User: Which surface of the Fe-S cluster assembly iron-binding protein IscA, from Propionibacteriales, does this nanobody cover?

Target: MFSQFSQGAILLALTSNAALVIQSLTNSPDLPGSAGLRITALPEDQQSLSLAVAPEPAAGDTVVEEQGARVFLEPSASSMLDQMVLDAEVDAQGSVQFFLGTQSGGPSPSDDGAPA

Starting nanobody: QVQLVESGGGLVQPGGSLRLSCAASGFTFSGYSDTWVRQAPGKGPEWIAVIDPSGITLRTDSTKGRFTISRDNAKNTLYLQMTSLKPEDTALYYCAKIDPYDPDNYYRGPGTQVTVSS

Here is the predicted structure of the unmutated complex.
Amino acid sequence: MFSQFSQGAILLALTSNAALVIQSLTNSPDLPGSAGLRITALPEDQQSLSLAVAPEPAAGDTVVEEQGARVFLEPSASSMLDQMVLDAEVDAQGSVQFFLGTQSGGPSPSDDGAPA
Amino acid sequence: QVQLVESGGGLVQPGGSLRLSCAASGFTFSGYSDTWVRQAPGKGPEWIAVIDPSGITLRTDSTKGRFTISRDNAKNTLYLQMTSLKPEDTALYYCAKIDPYDPDNYYRGPGTQVTVSS
Repeated sequence: MFSQFSQGAILLALTSNAALVIQSLTNSPDLPGSAGLRITALPEDQQSLSLAVAPEPAAGDTVVEEQGARVFLEPSASSMLDQMVLDAEVDAQGSVQFFLGTQSGGPSPSDDGAPA
Repeated sequence: QVQLVESGGGLVQPGGSLRLSCAASGFTFSGYSDTWVRQAPGKGPEWIAVIDPSGITLRTDSTKGRFTISRDNAKNTLYLQMTSLKPEDTALYYCAKIDPYDPDNYYRGPGTQVTVSS
């Protein structure tokens, strides 16, 4: 059924900005080339996720690799992030900010629910 | 106009707890992601957590699960519950709201100071 269309129908998608930010966070000389951003779930907190830089994926992680960025998803985090997109931005003060959204076919001002 | 005002900071002993609030006015809360960021003296800003419009939260592991973001849309208020506070948590904490249609246009409050010291 699946080609690579709807690239996040099963897995978390990364925007180009997120990939660049993740690369900059994980390309430290103190980290191995396998390093990535690991996302874990806190199921008892209902939809709470934690993210950290990790030197390698843990056993059982789903690995998302796009544009040289690696994201490691604990199994329950992978389920919670299904059909979602991770975005990121660095503001003028150097603050990295992460955002979550749904995979709705890209950014659009008319996606606010009822564009009439 | 959009206004964000943080409160709840102060001086607290190590091991203590604080609940920060961010009151928002002048906008509809739904449709935006809301974040907490902190900046310690002499350091760059550090993102702490985000809550998306559907209520899913993503937080940094660097605080080891001690900080929890939440939102009450009816009160138009964002919260950061902080527990087991350490001297390294001393920083200016501020909330931000990011416009999903123009990510270069985001709103910040002036911040509330948290000082963890004996």

Reply: Mainly the target strands Ser48 to Ala52 and Ser95 to Thr102. Nanobody Thr57 and Arg59, in CDR2, and framework Asp61 pair backbone to backbone along the first. Framework Pro45 and Trp47 rest against the second, and CDR2 Leu58 reaches both. Numbering is sequential along each chain, without an antibody scheme. Every structure and outcome here is computed, and nothing is measured.

User: What does S54G/N105L do?

Reply: Predicted affinity rises, so this mutant becomes the reference, the design that further changes build on. In CDR2, Ser54 only grazes target Gln47, whereas Gly54 hydrogen-bonds to it through the backbone, perhaps helped by glycine's flexibility. CDR3 position 105 has no lasting contact either way, though it may still contribute.

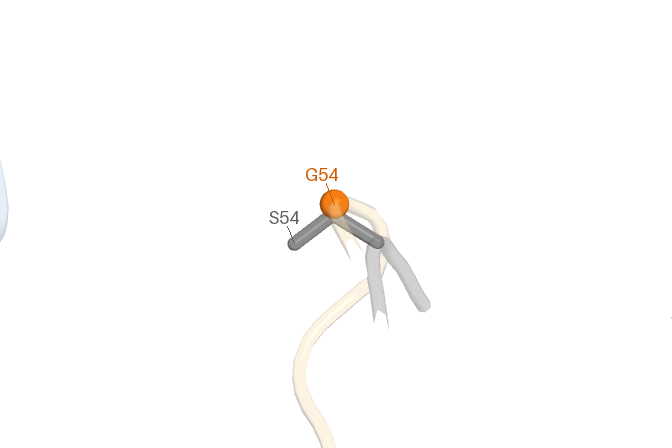
S54G, with no target residue near enough to draw; close-ups show old side chains in gray, new ones in orange and target residues in blue. Dashes in these pictures mark polar contacts in a single prediction; the discussion ignores those that don't recur across predictions.

User: And G55N/R59V?

Reply: Computed binding goes down sharply. In the reference, Gly55 brushes target Gln47, while Arg59 lies against target Leu42, forms a salt bridge with Glu44 and pairs with the strand. The mutant has no reliable pose, so valine's shorter reach is only a possible cause.

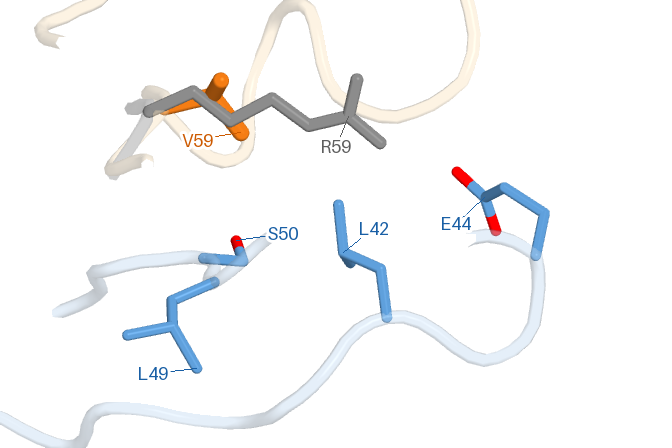
R59V overlaid on the reference pose, with target Leu42, Glu44, Leu49 and Ser50.

User: How about G54D/T57A?

Reply: It is expected to hurt. Both positions lose their hydrogen bonds to target Gln47, and Asp54 just skims target Thr102. Ala57 still pairs with target Leu49 and touches Ser48, but lacks the hydroxyl to bond with that serine. Its small side chain may offer too little in exchange.

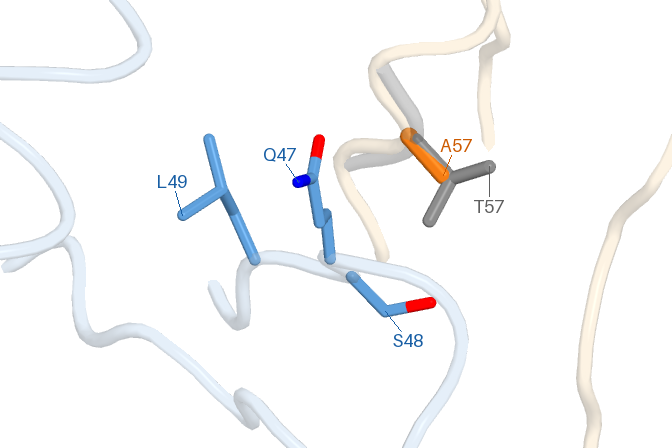
T57A beside target Gln47, Ser48 and Leu49.

User: What happens with G31H/G55N/P103M?

Reply: Predicted affinity falls steeply, and no dependable pose emerges. Gly31 in CDR1 has no stable contact to lose, but Pro103 in CDR3 sits on target Phe99. G55N again accompanies a large drop, though it is not tested alone.

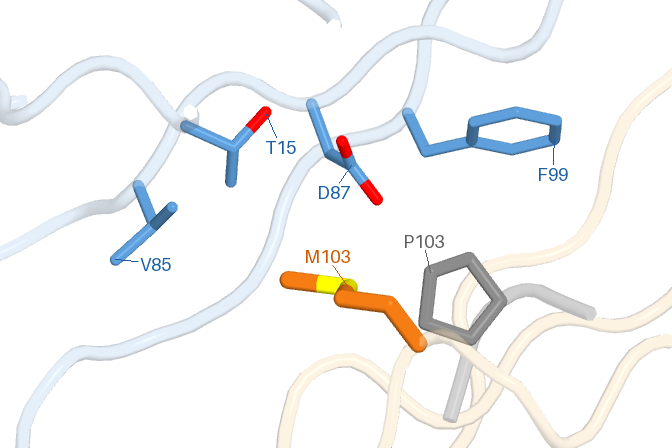
P103M with target Thr15, Val85, Asp87 and Phe99.

User: What about S33D/T57I?

Reply: This mutant is more likely to bind, by the model, and becomes the reference. In CDR1, Asp33 keeps serine's hydrogen bond to the backbone of target Leu100 and adds packing against Phe99 and Leu100. Ile57 gives up hydrogen bonds to target Gln47 and Ser48, but leans on Ser48 and stays paired with Leu49, a plausible fit for a strand-favoring side chain. Elsewhere, binder Ile56 reaches target Leu100, binder Ile98 and Tyr106 engage target Gln97, and binder Trp47 loses a hydrogen bond to target Phe98. The broader packing may outweigh the lost bonds.

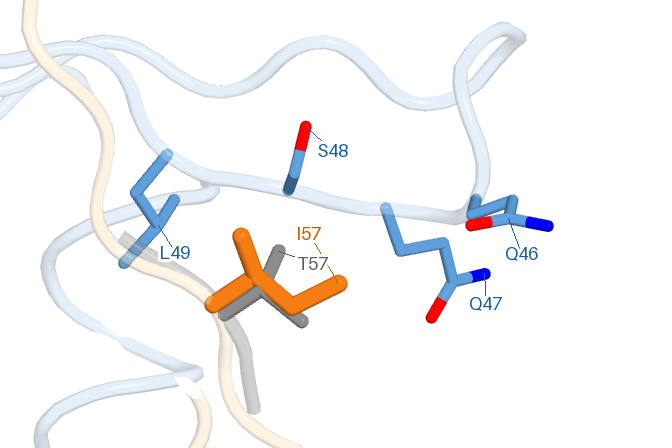
T57I alongside target Gln46, Gln47, Ser48 and Leu49.

User: How does D52E/L58I/Y101P compare?

Reply: It is expected to reduce affinity. CDR3 Tyr101 lies across target Gly101, Gly105, Gly106 and Pro107 and hydrogen-bonds to Thr102, and proline keeps none of this. That seems the likeliest cost, since Ile58 retains leucine's partners and Glu52 holds target Leu100 while adding Met84.

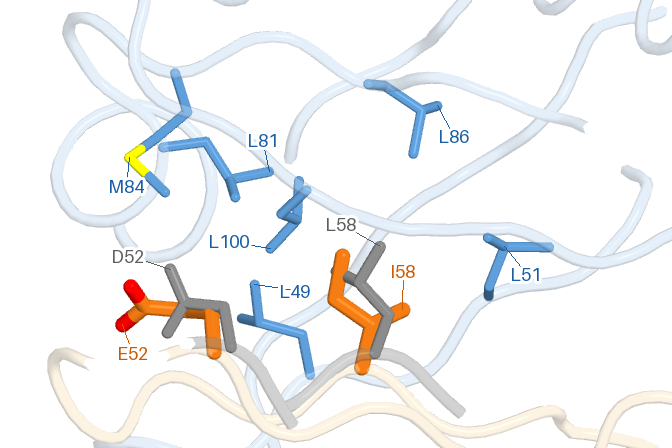
L58I and D52E among target Leu49, Leu51, Met84 and Leu100.

User: And L58I/R59V?

Reply: Computed binding goes down a long way. Reference Leu58 nestles among target Leu49, Leu51 and Leu100, and Arg59 now forms its salt bridge with target Asp45. The mutant cannot be placed with confidence. Both mutants carrying Val59 fare this badly, which casts suspicion on it without isolating it.

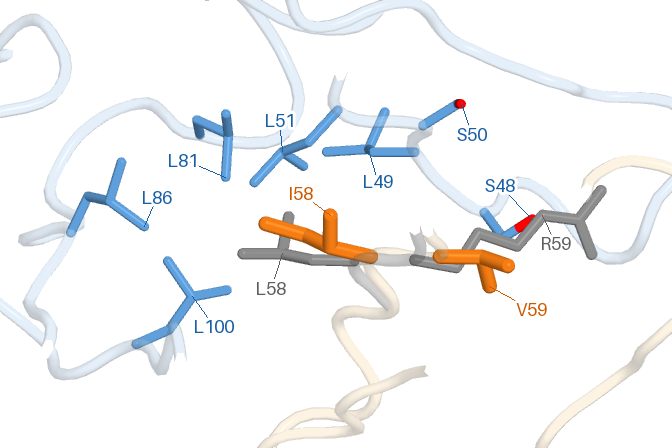
R59V and L58I overlaid on the reference pose, near target Leu49, Ser50, Leu51 and Leu100.

User: What does D52P/I56V give?

Reply: A much lower predicted affinity. Both original CDR2 residues press on target Leu100. Proline could distort the loop and valine shortens its reach, but there is no trustworthy pose to check either idea.

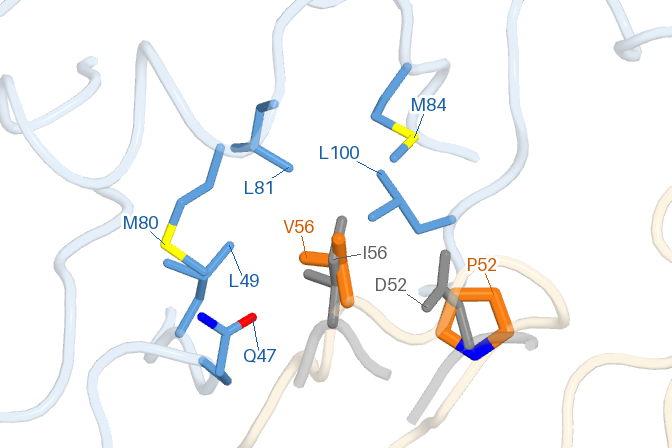
I56V and D52P with target Leu49, Met80, Met84 and Leu100.

User: How does D33Q/I98L fare?

Reply: It is expected to hurt badly. Gln33 keeps the hydrogen bond to target Leu100 but loses the packing there and on Phe99. Leu98 holds target Phe99 but lets go of Gln97. Binder Pro103 and Tyr106 also lose packing, which suggests that CDR3 loosens, despite new polar contacts from binder Arg59 and Asp61.

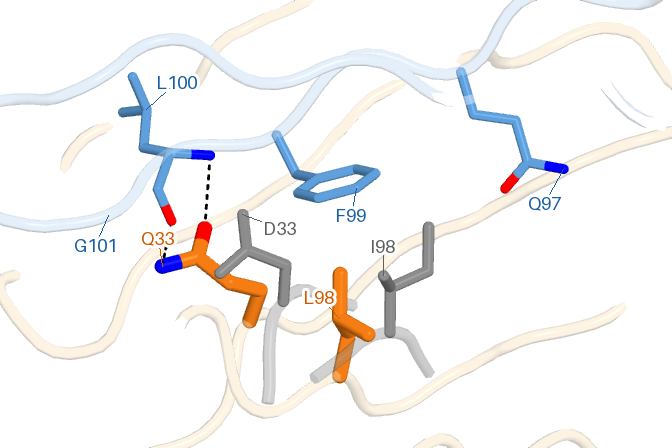
D33Q and I98L facing target Gln97, Phe99, Leu100 and Gly101.

User: What about I57T/P100T?

Reply: Predicted affinity falls. Thr57 regains its hydrogen bonds to target Gln47 and Ser48. However, Thr100 only brushes target Phe99, where proline sits snugly, and neighboring binder Tyr101 loses its hold on target Gly101 and Thr102. Proline's rigidity may help position CDR3.

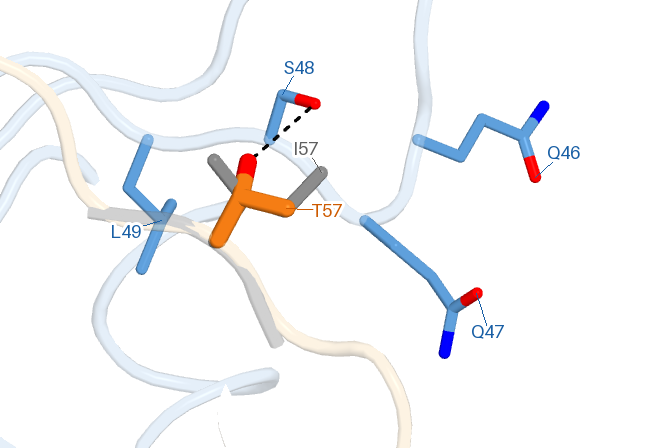
I57T next to target Gln46, Gln47, Ser48 and Leu49.

User: And D33Y/T35S/Y106Q?

Reply: This one is less likely to bind, by the model. Tyr33 preserves aspartate's contacts, Ser35 gains a hydrogen bond to target Gln97, and Gln106 bonds to that residue without tyrosine's packing. Binder Leu58 and Arg59 gain contacts, while binder Val50, Asp52 and Ile56 come away from target Phe99 or Leu100. These mixed shifts single out no cause.

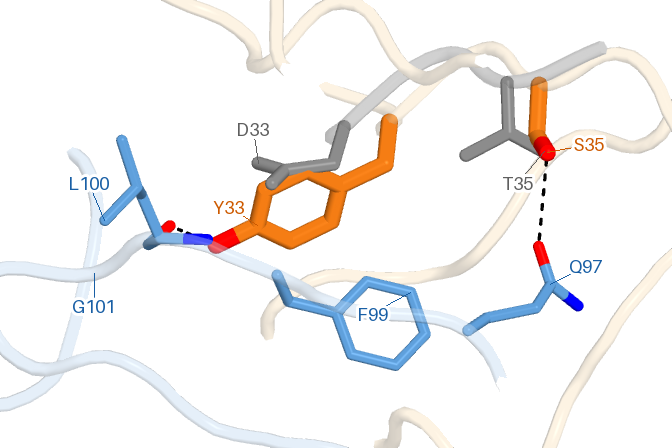
D33Y and T35S with target Gln97, Phe99, Leu100 and Gly101.

User: What follows from D33P/I98V/Y106G?

Reply: Computed binding goes down markedly. Pro33, which cannot donate a hydrogen bond, touches target Phe99 but loses the bond to Leu100. The smaller Val98 and Gly106 both abandon target Gln97, and binder Pro100 and Tyr101 lose contacts too. A new bond from binder Asp61 to target Ser50 apparently cannot compensate.

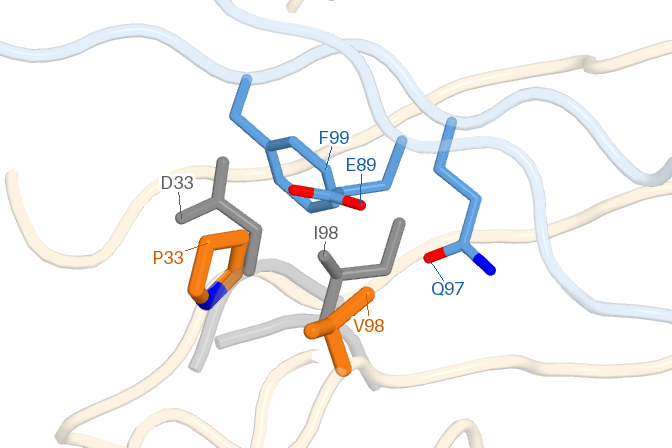
I98V and D33P, with the reference binder overlaid on the new pose, near target Glu89, Gln97 and Phe99.

User: How about V50T/G54D/R59Y?

Reply: It is expected to enhance affinity, and it becomes the reference. Thr50, shaped much like valine, stays on target Phe99 and adds a hydrogen bond to the Phe98 backbone. Asp54 makes a backbone hydrogen bond with target Gln47, which Gly54 lacks in the preceding reference. Tyr59 gives up the salt bridge but keeps the strand pairing and lies against target Ser48 as well as Leu42. Binder Leu58 gains target Phe98, while binder Pro103 leaves target Glu89. Any of these changes could carry the gain.

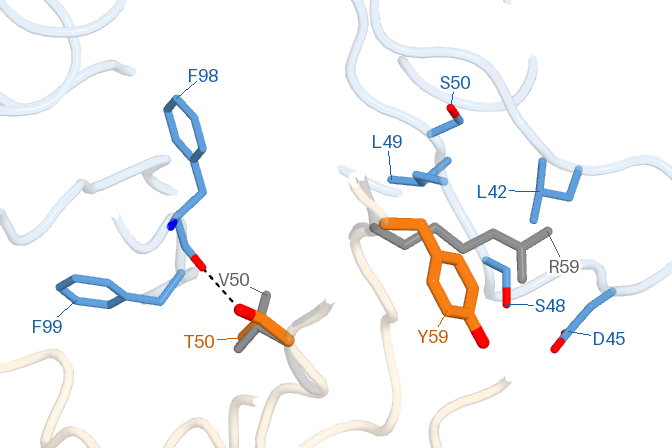
R59Y and V50T with target Leu42, Asp45, Ser48, Phe98 and Phe99.

User: What does T35S/P100L/P103Y do?

Reply: Predicted affinity falls a great deal. Thr35 hydrogen-bonds to target Gln97 in this reference, whereas Ser35 merely grazes target Phe99. Leu100 still meets that ring, but Tyr103 leaves it for target Asp87, and binder Asp52 and Asp54 lose contacts. Removing both prolines may unsettle CDR3.

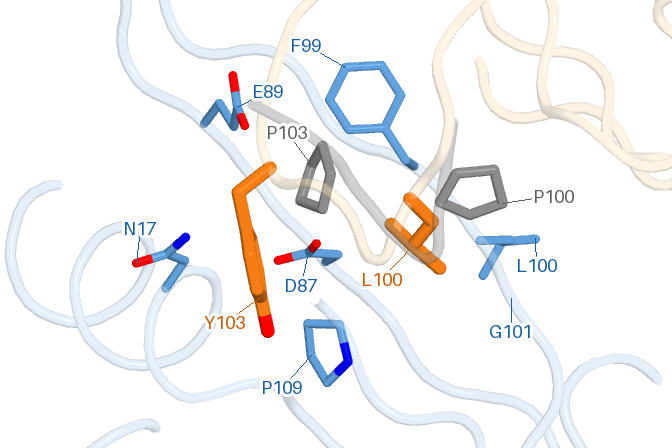
P100L and P103Y near target Asp87, Glu89, Phe99 and Leu100.

User: And D33W/D52M?

Reply: By the model, it is far less likely to bind. In the reference, Asp33 touches target Phe99, and both aspartates contact target Leu100. Bulkier replacements might crowd this spot, although tyrosine at binder position 33 keeps its contacts, and the pose is too uncertain to tell.

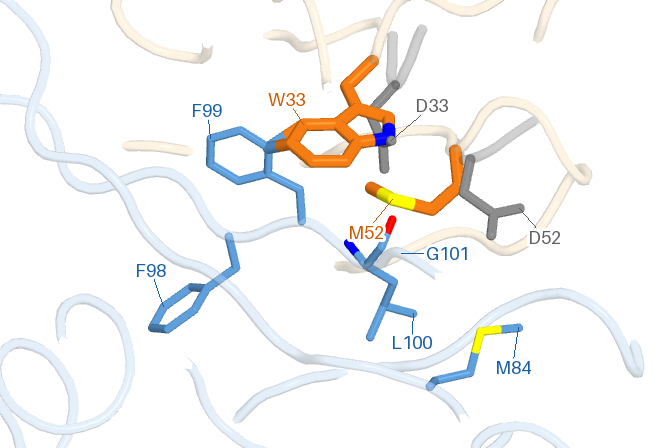
D33W and D52M around target Met84, Phe99 and Leu100.

User: What happens with I57T/Y59R?

Reply: Computed binding goes down. Backbone pairing is unchanged, since Ile57 also bonds to target Gln47 in this reference. Thr57 swaps packing on target Ser48 for a hydrogen bond, and Arg59 keeps target Leu42 but loses Ser48 and forms no salt bridge. Although binder Tyr106 picks up target Asp91, this reversal suggests that Ile57 and Tyr59, as a pair, cover the strand better.

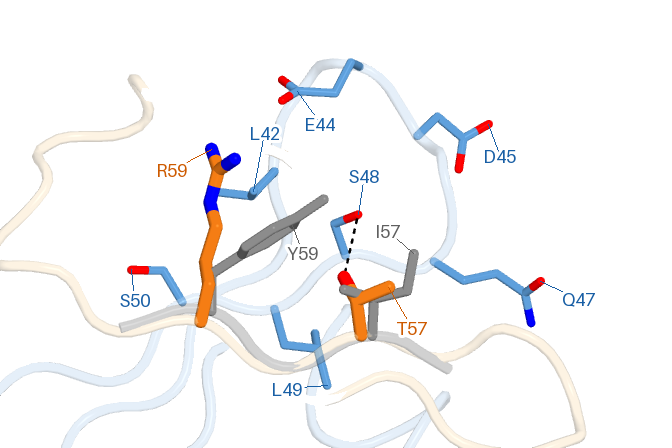
Y59R and I57T beside target Leu42, Gln47, Ser48 and Leu49.

User: How does T50F/I57F/D104N compare?

Reply: It is expected to reduce affinity greatly, and it yields no credible pose. Asn104 removes a negative charge near target Glu89, which should be favorable. But Phe50 puts a large ring where threonine bonds to the target Phe98 backbone, and Phe57 adds bulk by target Ser48, so crowding is a plausible cause.

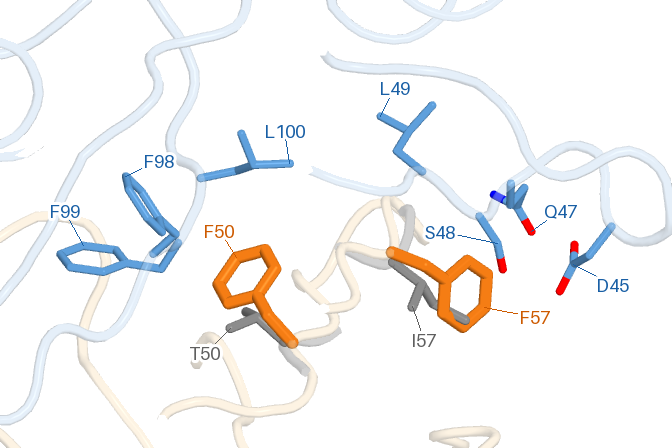
I57F and T50F overlaid on the reference pose, with target Ser48, Leu49, Phe98 and Phe99.

User: Which design is best overall?

Reply: The one carrying S33D/V50T/S54D/T57I/R59Y/N105L. Its predicted binding is far better than the starting nanobody's, and its interface is modelled with confidence.

Final nanobody: QVQLVESGGGLVQPGGSLRLSCAASGFTFSGYDDTWVRQAPGKGPEWIATIDPDGIILYTDSTKGRFTISRDNAKNTLYLQMTSLKPEDTALYYCAKIDPYDPDLYYRGPGTQVTVSS

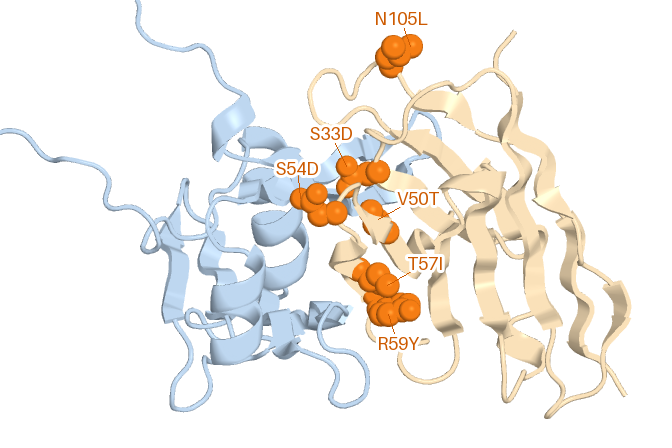
The final complex, with the target in pale blue, the binder in pale orange and side chains that differ from the start as orange spheres.

User: So what does this target want from a binder?

Reply: The predictions favor backbone pairing from binder positions 57, 59 and 61 to target Gln47, Leu49 and Leu51. The preferred side chains add packing: branched Ile57 and aromatic Tyr59 over target Ser48, with Leu58 in the hydrophobic patch of target Leu49, Leu51, Phe98 and Leu100.

Along target Gln97 to Leu100, they favor compact polar binder residues, with Asp33, Thr35 and Thr50 supplying hydrogen bonds. Binder Ile98, Pro100 and Pro103 surround target Phe99, binder Asp52 and Ile56 cover target Leu100, and binder Tyr101 bonds to target Thr102. Framework Val37, Pro45 and Trp47 add nonpolar packing.

They disfavor mutants that put Asn55 or Val59 in the binder, place proline at 33 or 52, add bulk at 50 or 52, or replace the contacting isoleucine, prolines and tyrosines of CDR3. Every mutant combines changes, so each single-position preference remains an inference.